Antibody Fv variants against Staphylococcus haemolyticus SH2523

A tyrosine on a helix of UPF0213 protein SH2523, from Staphylococcus haemolyticus, meets two VL loops of this antibody Fv. The VH loops cover neighboring strands and a lysine-bearing loop. None of these binders has been made or assayed; all structures and binding effects are predictions.

Target sequence: MAKHYVYIVKCKDNSLYTGYTTNVEARIATHNAGKGAKYTKTRRPVVLVYQEMFSSKSEAMRREYEIKTFSRQQKLKMIEER

Starting Fv: VH: QVQLQQWGAGLLKPSETLSLTCAVYGGSFDDARWSWIRQPPGKGLEWIGEIFADGTTNYNPSLKSRVTMSVDTSKNQFSLKVSSVTAADTAVYFCARKEEFDDRMDVWGKGTTVTVSS VL: QSVLTQPPSASGTPGQRVSISCSGSSSNIGRGRVWWYQQLPGTAPKLLIFTNKKRPSGVPDRFSGSKSGTSASLAISGLRSEDEADYYCAAVDLSLFAFVFGTGTKVTVL

A model of the two together, with the target as the first chain:
Amino acid sequence: MAKHYVYIVKCKDNSLYTGYTTNVEARIATHNAGKGAKYTKTRRPVVLVYQEMFSSKSEAMRREYEIKTFSRQQKLKMIEER
Amino acid sequence: QVQLQQWGAGLLKPSETLSLTCAVYGGSFDDARWSWIRQPPGKGLEWIGEIFADGTTNYNPSLKSRVTMSVDTSKNQFSLKVSSVTAADTAVYFCARKEEFDDRMDVWGKGTTVTVSS
Amino acid sequence: QSVLTQPPSASGTPGQRVSISCSGSSSNIGRGRVWWYQQLPGTAPKLLIFTNKKRPSGVPDRFSGSKSGTSASLAISGLRSEDEADYYCAAVDLSLFAFVFGTGTKVTVL
Repeated sequence: MAKHYVYIVKCKDNSLYTGYTTNVEARIATHNAGKGAKYTKTRRPVVLVYQEMFSSKSEAMRREYEIKTFSRQQKLKMIEER
Repeated sequence: QVQLQQWGAGLLKPSETLSLTCAVYGGSFDDARWSWIRQPPGKGLEWIGEIFADGTTNYNPSLKSRVTMSVDTSKNQFSLKVSSVTAADTAVYFCARKEEFDDRMDVWGKGTTVTVSS
Repeated sequence: QSVLTQPPSASGTPGQRVSISCSGSSSNIGRGRVWWYQQLPGTAPKLLIFTNKKRPSGVPDRFSGSKSGTSASLAISGLRSEDEADYYCAAVDLSLFAFVFGTGTKVTVL
């Protein structure tokens, strides 16, 4: 059964980056190799600080968008609680 | 600097399948989400959907039953198919890069005119 | 199904300020972010504003965006002949879960 993840990484400048993937370890490695998103390429290294698993890609993609609308403080509370 | 080049058949008969391809130059295929947008003559923009490098898709619900997108990561290309076309599918079709951090569509292809004959 | 409504046209003389509204709902603008795109005649759209009010590099500061409640606005100050174009707002609609464009506004420079 395919698994879908929403994740947050903390970048070198302490900014938070939210993404979607089916393989968190591989995606983090891609970011740190400078082959990921434009935003993270200049803010390496990135460190995983949050992940959430879904059995449905639709649920994961909706959650990713929702988290992207959160303030920094809302994201930090979410990271702290789980 | 990322550039997009798009191509496909421009003249179709009703009931045929529209097929377009967009090639990505100057960037990583994994660094964004890849979109198709269309614009009927004299009308506004309509988002068709998006596809990730891993093949994950999200389609406009109004078109979902007729739309298929695919990727060829070895060629840095993504493609659109729209089945069972009618005159209503006559439009300029654009591919675009949607930046993953803030979902802006920051790079666009030049467009491909598709005409569905009556 | 146009979920984001814009006036069909707006006009001004060079140097004037023109504002374009974008009316949405609680399922889109009210809960999310707004983008604006400029489309010069015969060309692909170009990003003008992202995340409600931010400008990409190369977009002059005479273009400004704002958002309040379920509506957004684009303002063009110091209007120039090269600003004659179609302008589209955009948002994600959470009930459709789709990226949606507004109905578009043609700006004419008199």

Numbering is sequential along each chain, with no antibody scheme applied, and that tyrosine is target Tyr65. Each round modifies the baseline, the best design so far.

Round 1, VH S28E + VL R31L + VL L94W, is a probable impairment to binding and is set aside. VH Glu28 and VL Trp94 lie against target Lys35 and Arg62 respectively, without the hydrogen bonds their predecessors make there. VL position 31 only grazes target Thr69 either way. The lost bonds may outweigh new ones from VH Asp30 and Asp31.

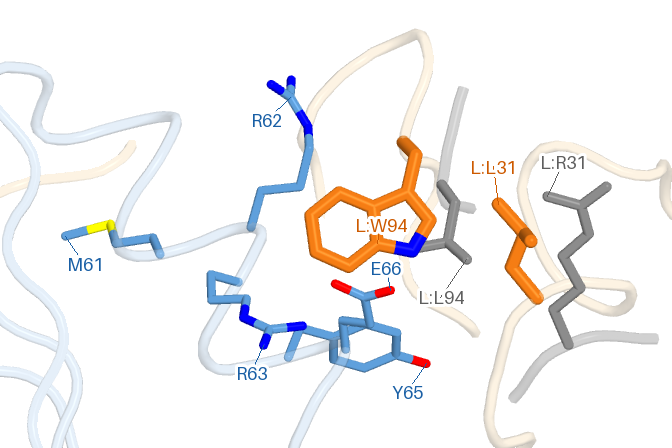
VL L94W + VL R31L near target Arg62, Tyr65 and Glu66, with old side chains gray, new ones orange and target residues blue. The close-ups each come from a single predicted structure, whose polar contacts are dashed; some don't hold up in repeat predictions, and the text doesn't count them.

Following VH R97Y + VH F101L + VL F97D in round 2, predicted binding is greatly enhanced, and all three enter the baseline. VH Tyr97 removes a positive charge beside target Lys38, while VH Leu101 keeps the packing against target Tyr17 and Tyr39. VL Asp97 trades packing on target Met61 and Arg62 for a salt bridge to Arg62 and a hydrogen bond to Ser58. Better charge matching may contribute, though no substitution is isolated.

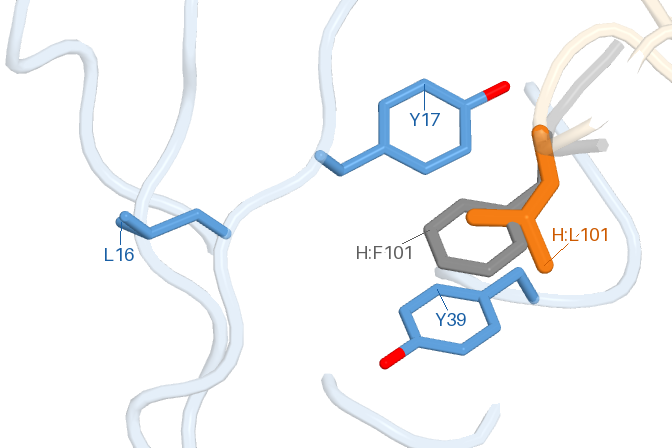
VH F101L beside target Leu16, Tyr17 and Tyr39.

With VH F52W + VH T56M + VH D103E in round 3, predicted binding moves sharply downward, so the baseline stands. Beforehand, VH Phe52 and Thr56 in CDR-H2 rest on target Tyr20, Phe52 also meets target Met61, and VH Asp103 pairs with target Lys68. The variant cannot be placed reliably, so crowding by three larger side chains is only a guess.

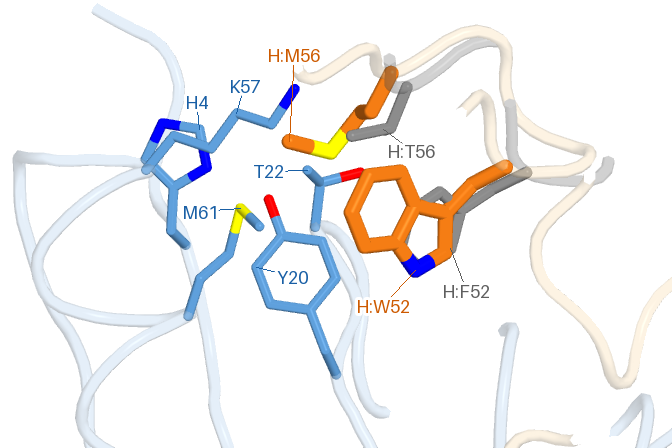
VH T56M + VH F52W near target Tyr20, Lys57 and Met61.

The round 4 mutant, VH D30S + VH Y97R + VH L101F, shows diminished predicted binding and is dropped. VH Ser30 bonds to the backbone of target Lys35, giving up a backbone bond to Arg27 and packing on Thr30. VH Phe101 meets the same tyrosines as leucine. VH Arg97 again puts like charge near target Lys38, one possible cost.

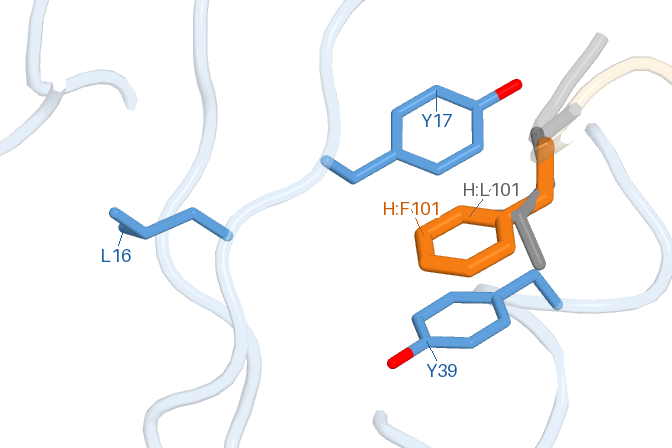
VH L101F beside target Leu16, Tyr17 and Tyr39.

In round 5, the computed affinity conferred by VH E100S falls far below that of the baseline, which keeps its glutamate. This CDR-H3 residue forms a salt bridge with target Arg27, bonds to the Tyr20 backbone and fits against Tyr17 and Gly19. Serine retains only the hydrogen bonds to target Tyr17 and Lys68. Glutamate's reach and charge apparently more than repay its closeness to acidic target Glu64.

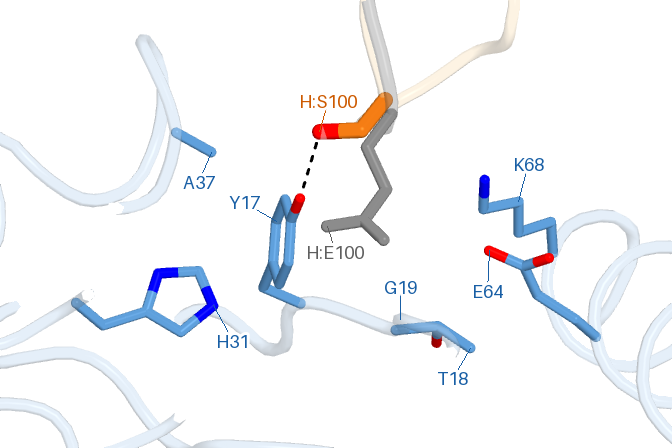
VH E100S among target Tyr17, Gly19, Glu64 and Lys68.

Round 6, VL R33H, is a probable slight improvement and joins the baseline. In CDR-L1, histidine keeps the backbone hydrogen bond to target Tyr65 and contact with Thr69, but sheds arginine's packing on Tyr65 and Lys68. Less positive charge beside that lysine may explain the small gain.

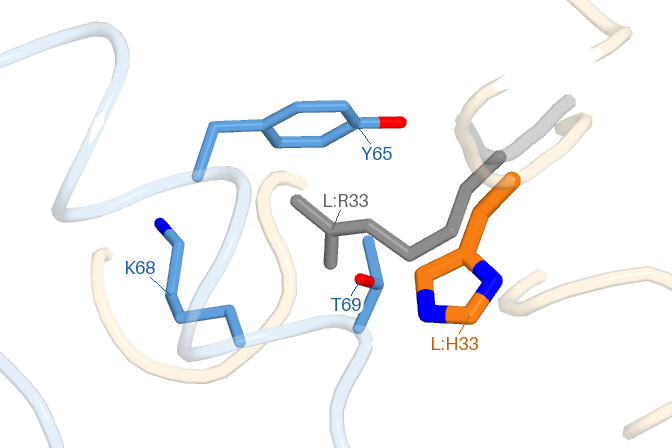
VL R33H beside target Tyr65, Lys68 and Thr69.

Following VH Y97R + VH L101F + VL D97V in round 7, modelled binding is essentially unaltered, and the baseline stays. VL Val97 exchanges the salt bridge to target Arg62 for nonpolar contact with Met61. VH Arg97, like tyrosine, only brushes target Lys38, and VH Phe101 keeps both tyrosine partners. A new salt bridge from VL Arg31 to target Glu66 may offer some compensation.

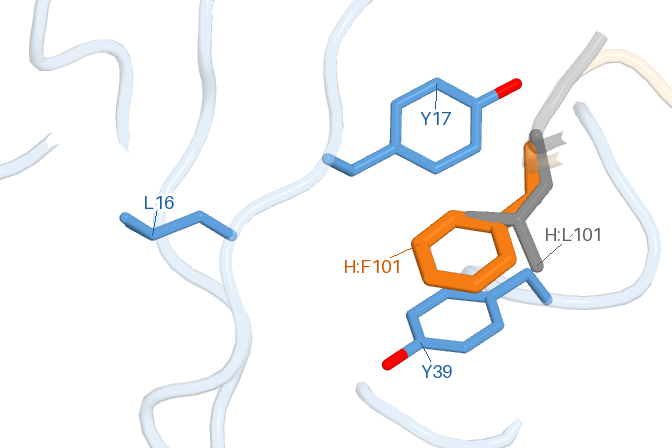
VH L101F with target Tyr17 and Tyr39.

For VH L101I in round 8, predicted binding moves in neither direction, and leucine remains. Both isomers sit against target Tyr17 and Tyr39, suggesting that these rings accept differently branched hydrophobic partners.

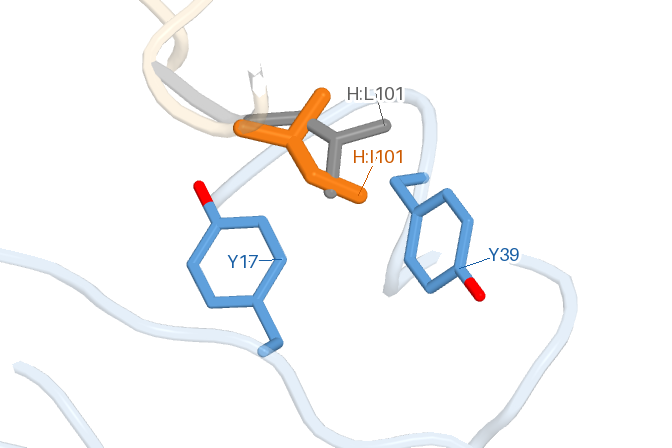
VH L101I beside target Tyr17 and Tyr39.

The round 9 mutant, VH D30S + VH L101F + VL D97V, has slightly enhanced predicted binding and becomes the baseline. VH Ser30 keeps the backbone bond to target Arg27 but leaves Thr30. VH Phe101 holds the tyrosine contacts, and VL Val97 replaces its salt bridge with packing on target Met61 and Arg62. These contacts do not clearly explain the gain.

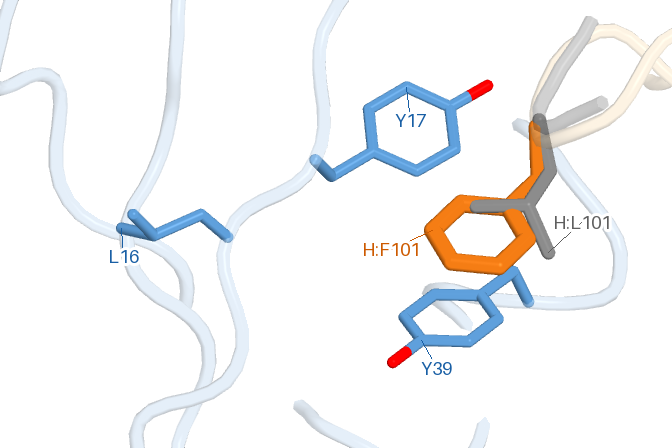
VH L101F near target Leu16, Tyr17 and Tyr39.

In round 10, the expected affinity conferred by VH F52M + VL R31K + VL V92I roughly equals the baseline's, and none is kept. VH Met52 holds target Tyr20 but loses Met61. VL Lys31 makes a backbone hydrogen bond to target Thr69, which arginine scarcely reaches, and VL Ile92 meets target Tyr65 as valine does. Small gains and losses may cancel.

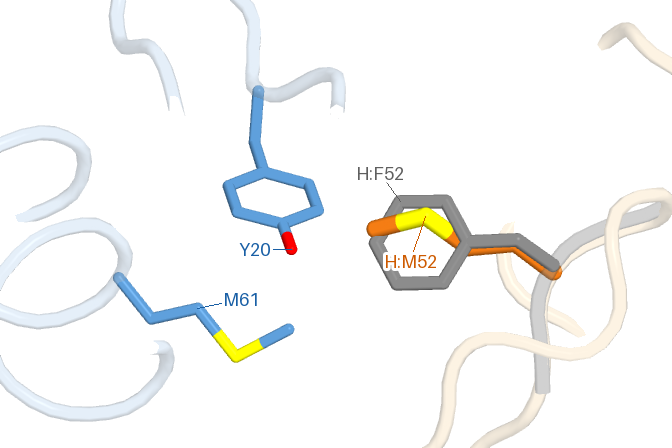
VH F52M beside target Tyr20 and Met61.

Round 11, VH F101A + VL H33R + VL T51N, is a probable wash and is not carried forward. Even alanine at VH 101 touches target Tyr17 and Tyr39, so a ring seems unnecessary. VL Arg33 trades histidine's contacts with target Tyr65 and Thr69 for packing against the like-charged Lys68. VL position 51 has no consistent partner before or after.

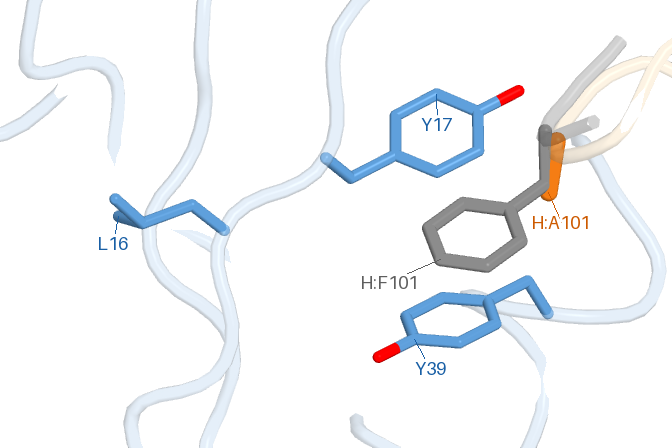
VH F101A beside target Leu16, Tyr17 and Tyr39.

Following VH Y97R + VH F101I + VL V92F in round 12, predicted binding is about the same, and the baseline holds. VH Arg97 stays at the fringe of target Lys38, VH Ile101 keeps both tyrosines, and VL Phe92 takes over valine's contact with target Tyr65. As in round 7, arginine at VH 97 carries no evident penalty in this combination.

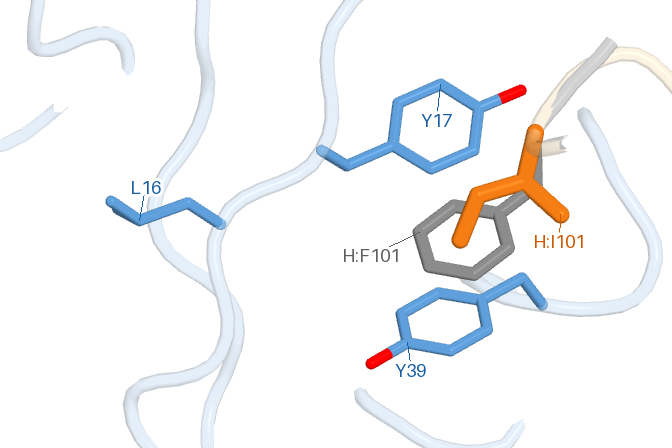
VH F101I beside target Leu16, Tyr17 and Tyr39.

With VH D31T + VH T56Y + VL V97E in round 13, computed binding turns steeply downward, and all three are discarded. VH Thr31 adds a bond to the target Gly36 backbone, while VL Glu97 gains a salt bridge to target Arg62 but leaves Met61. VH Tyr56 lies on target Lys57 and Met61 instead of Tyr20. VH Phe52 also loses that tyrosine, and the backbone bonds from VH Ser30 and Thr57 disappear. Bulk at VH 56 may displace CDR-H2, although the cause is not isolated.

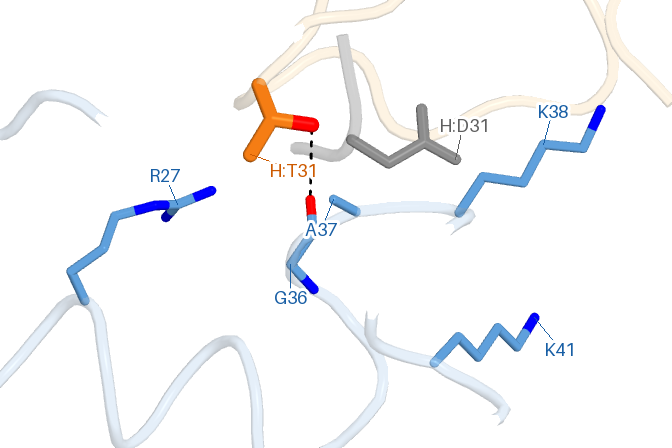
VH D31T near target Gly36, Ala37 and Lys38.

The round 14 mutant, VL V97D, shows preserved binding in the prediction, and valine stays. Aspartate swaps packing on target Met61 and Arg62 for a salt bridge to Arg62. The two ways for CDR-L3 to engage this helix appear comparable.

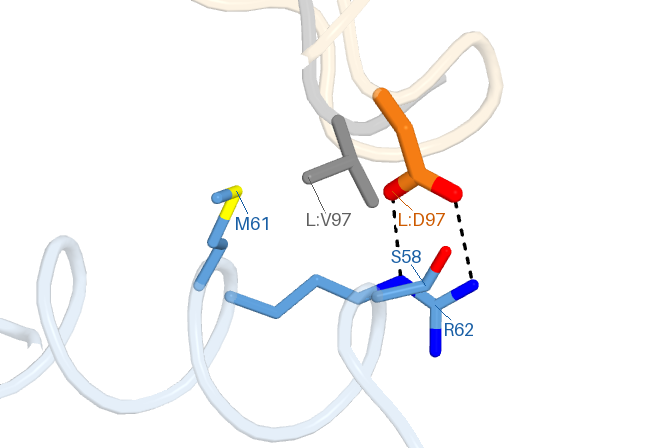
VL V97D beside target Ser58, Met61 and Arg62.

In round 15, the predicted affinity conferred by VL R31T about matches that of the baseline, which is retained. Arginine skims target Glu66 and Thr69, and threonine skims only Thr69, so this position probably contributes little.

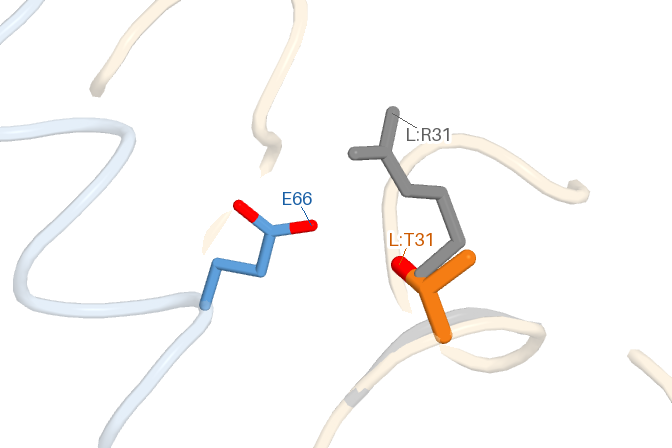
VL R31T near target Glu66.

The best design overall comes from round 9. It differs from the start by VH D30S + VH R97Y + VL R33H + VL F97V and is predicted to bind far better, with a confidently modelled interface.

Final Fv: VH: QVQLQQWGAGLLKPSETLSLTCAVYGGSFSDARWSWIRQPPGKGLEWIGEIFADGTTNYNPSLKSRVTMSVDTSKNQFSLKVSSVTAADTAVYFCAYKEEFDDRMDVWGKGTTVTVSS VL: QSVLTQPPSASGTPGQRVSISCSGSSSNIGRGHVWWYQQLPGTAPKLLIFTNKKRPSGVPDRFSGSKSGTSASLAISGLRSEDEADYYCAAVDLSLVAFVFGTGTKVTVL

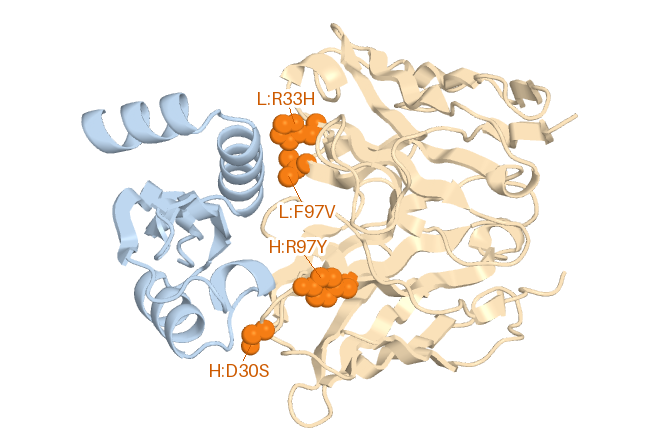
The whole final complex, with the target pale blue, the binder pale orange and side chains that differ from the start as orange spheres.

The predictions most clearly favor glutamate at VH 100, reaching target Tyr17 and Arg27; shortening it to serine is costly. They also favor a CDR-H2 that stays on target Tyr20, with phenylalanine or perhaps methionine at VH 52 and compact threonine at VH 56. Both variants that enlarge VH 56 fare much worse, though each carries other substitutions. Salt bridges from VH Arg33, Asp103 and Asp106 to target Glu64, Lys68 and Lys38 respectively also line the modelled interface, but none is varied alone.

Elsewhere the predictions allow more freedom. Hydrophobic side chains of several sizes suit VH 101, against target Tyr17 and Tyr39, and VL 92, against target Tyr65. Valine or aspartate serves at VL 97 beside target Arg62, and leucine is the safer choice at VL 94. Near the target's lysines, histidine is slightly preferred to arginine at VL 33, and tyrosine is a more tentative preference over arginine at VH 97.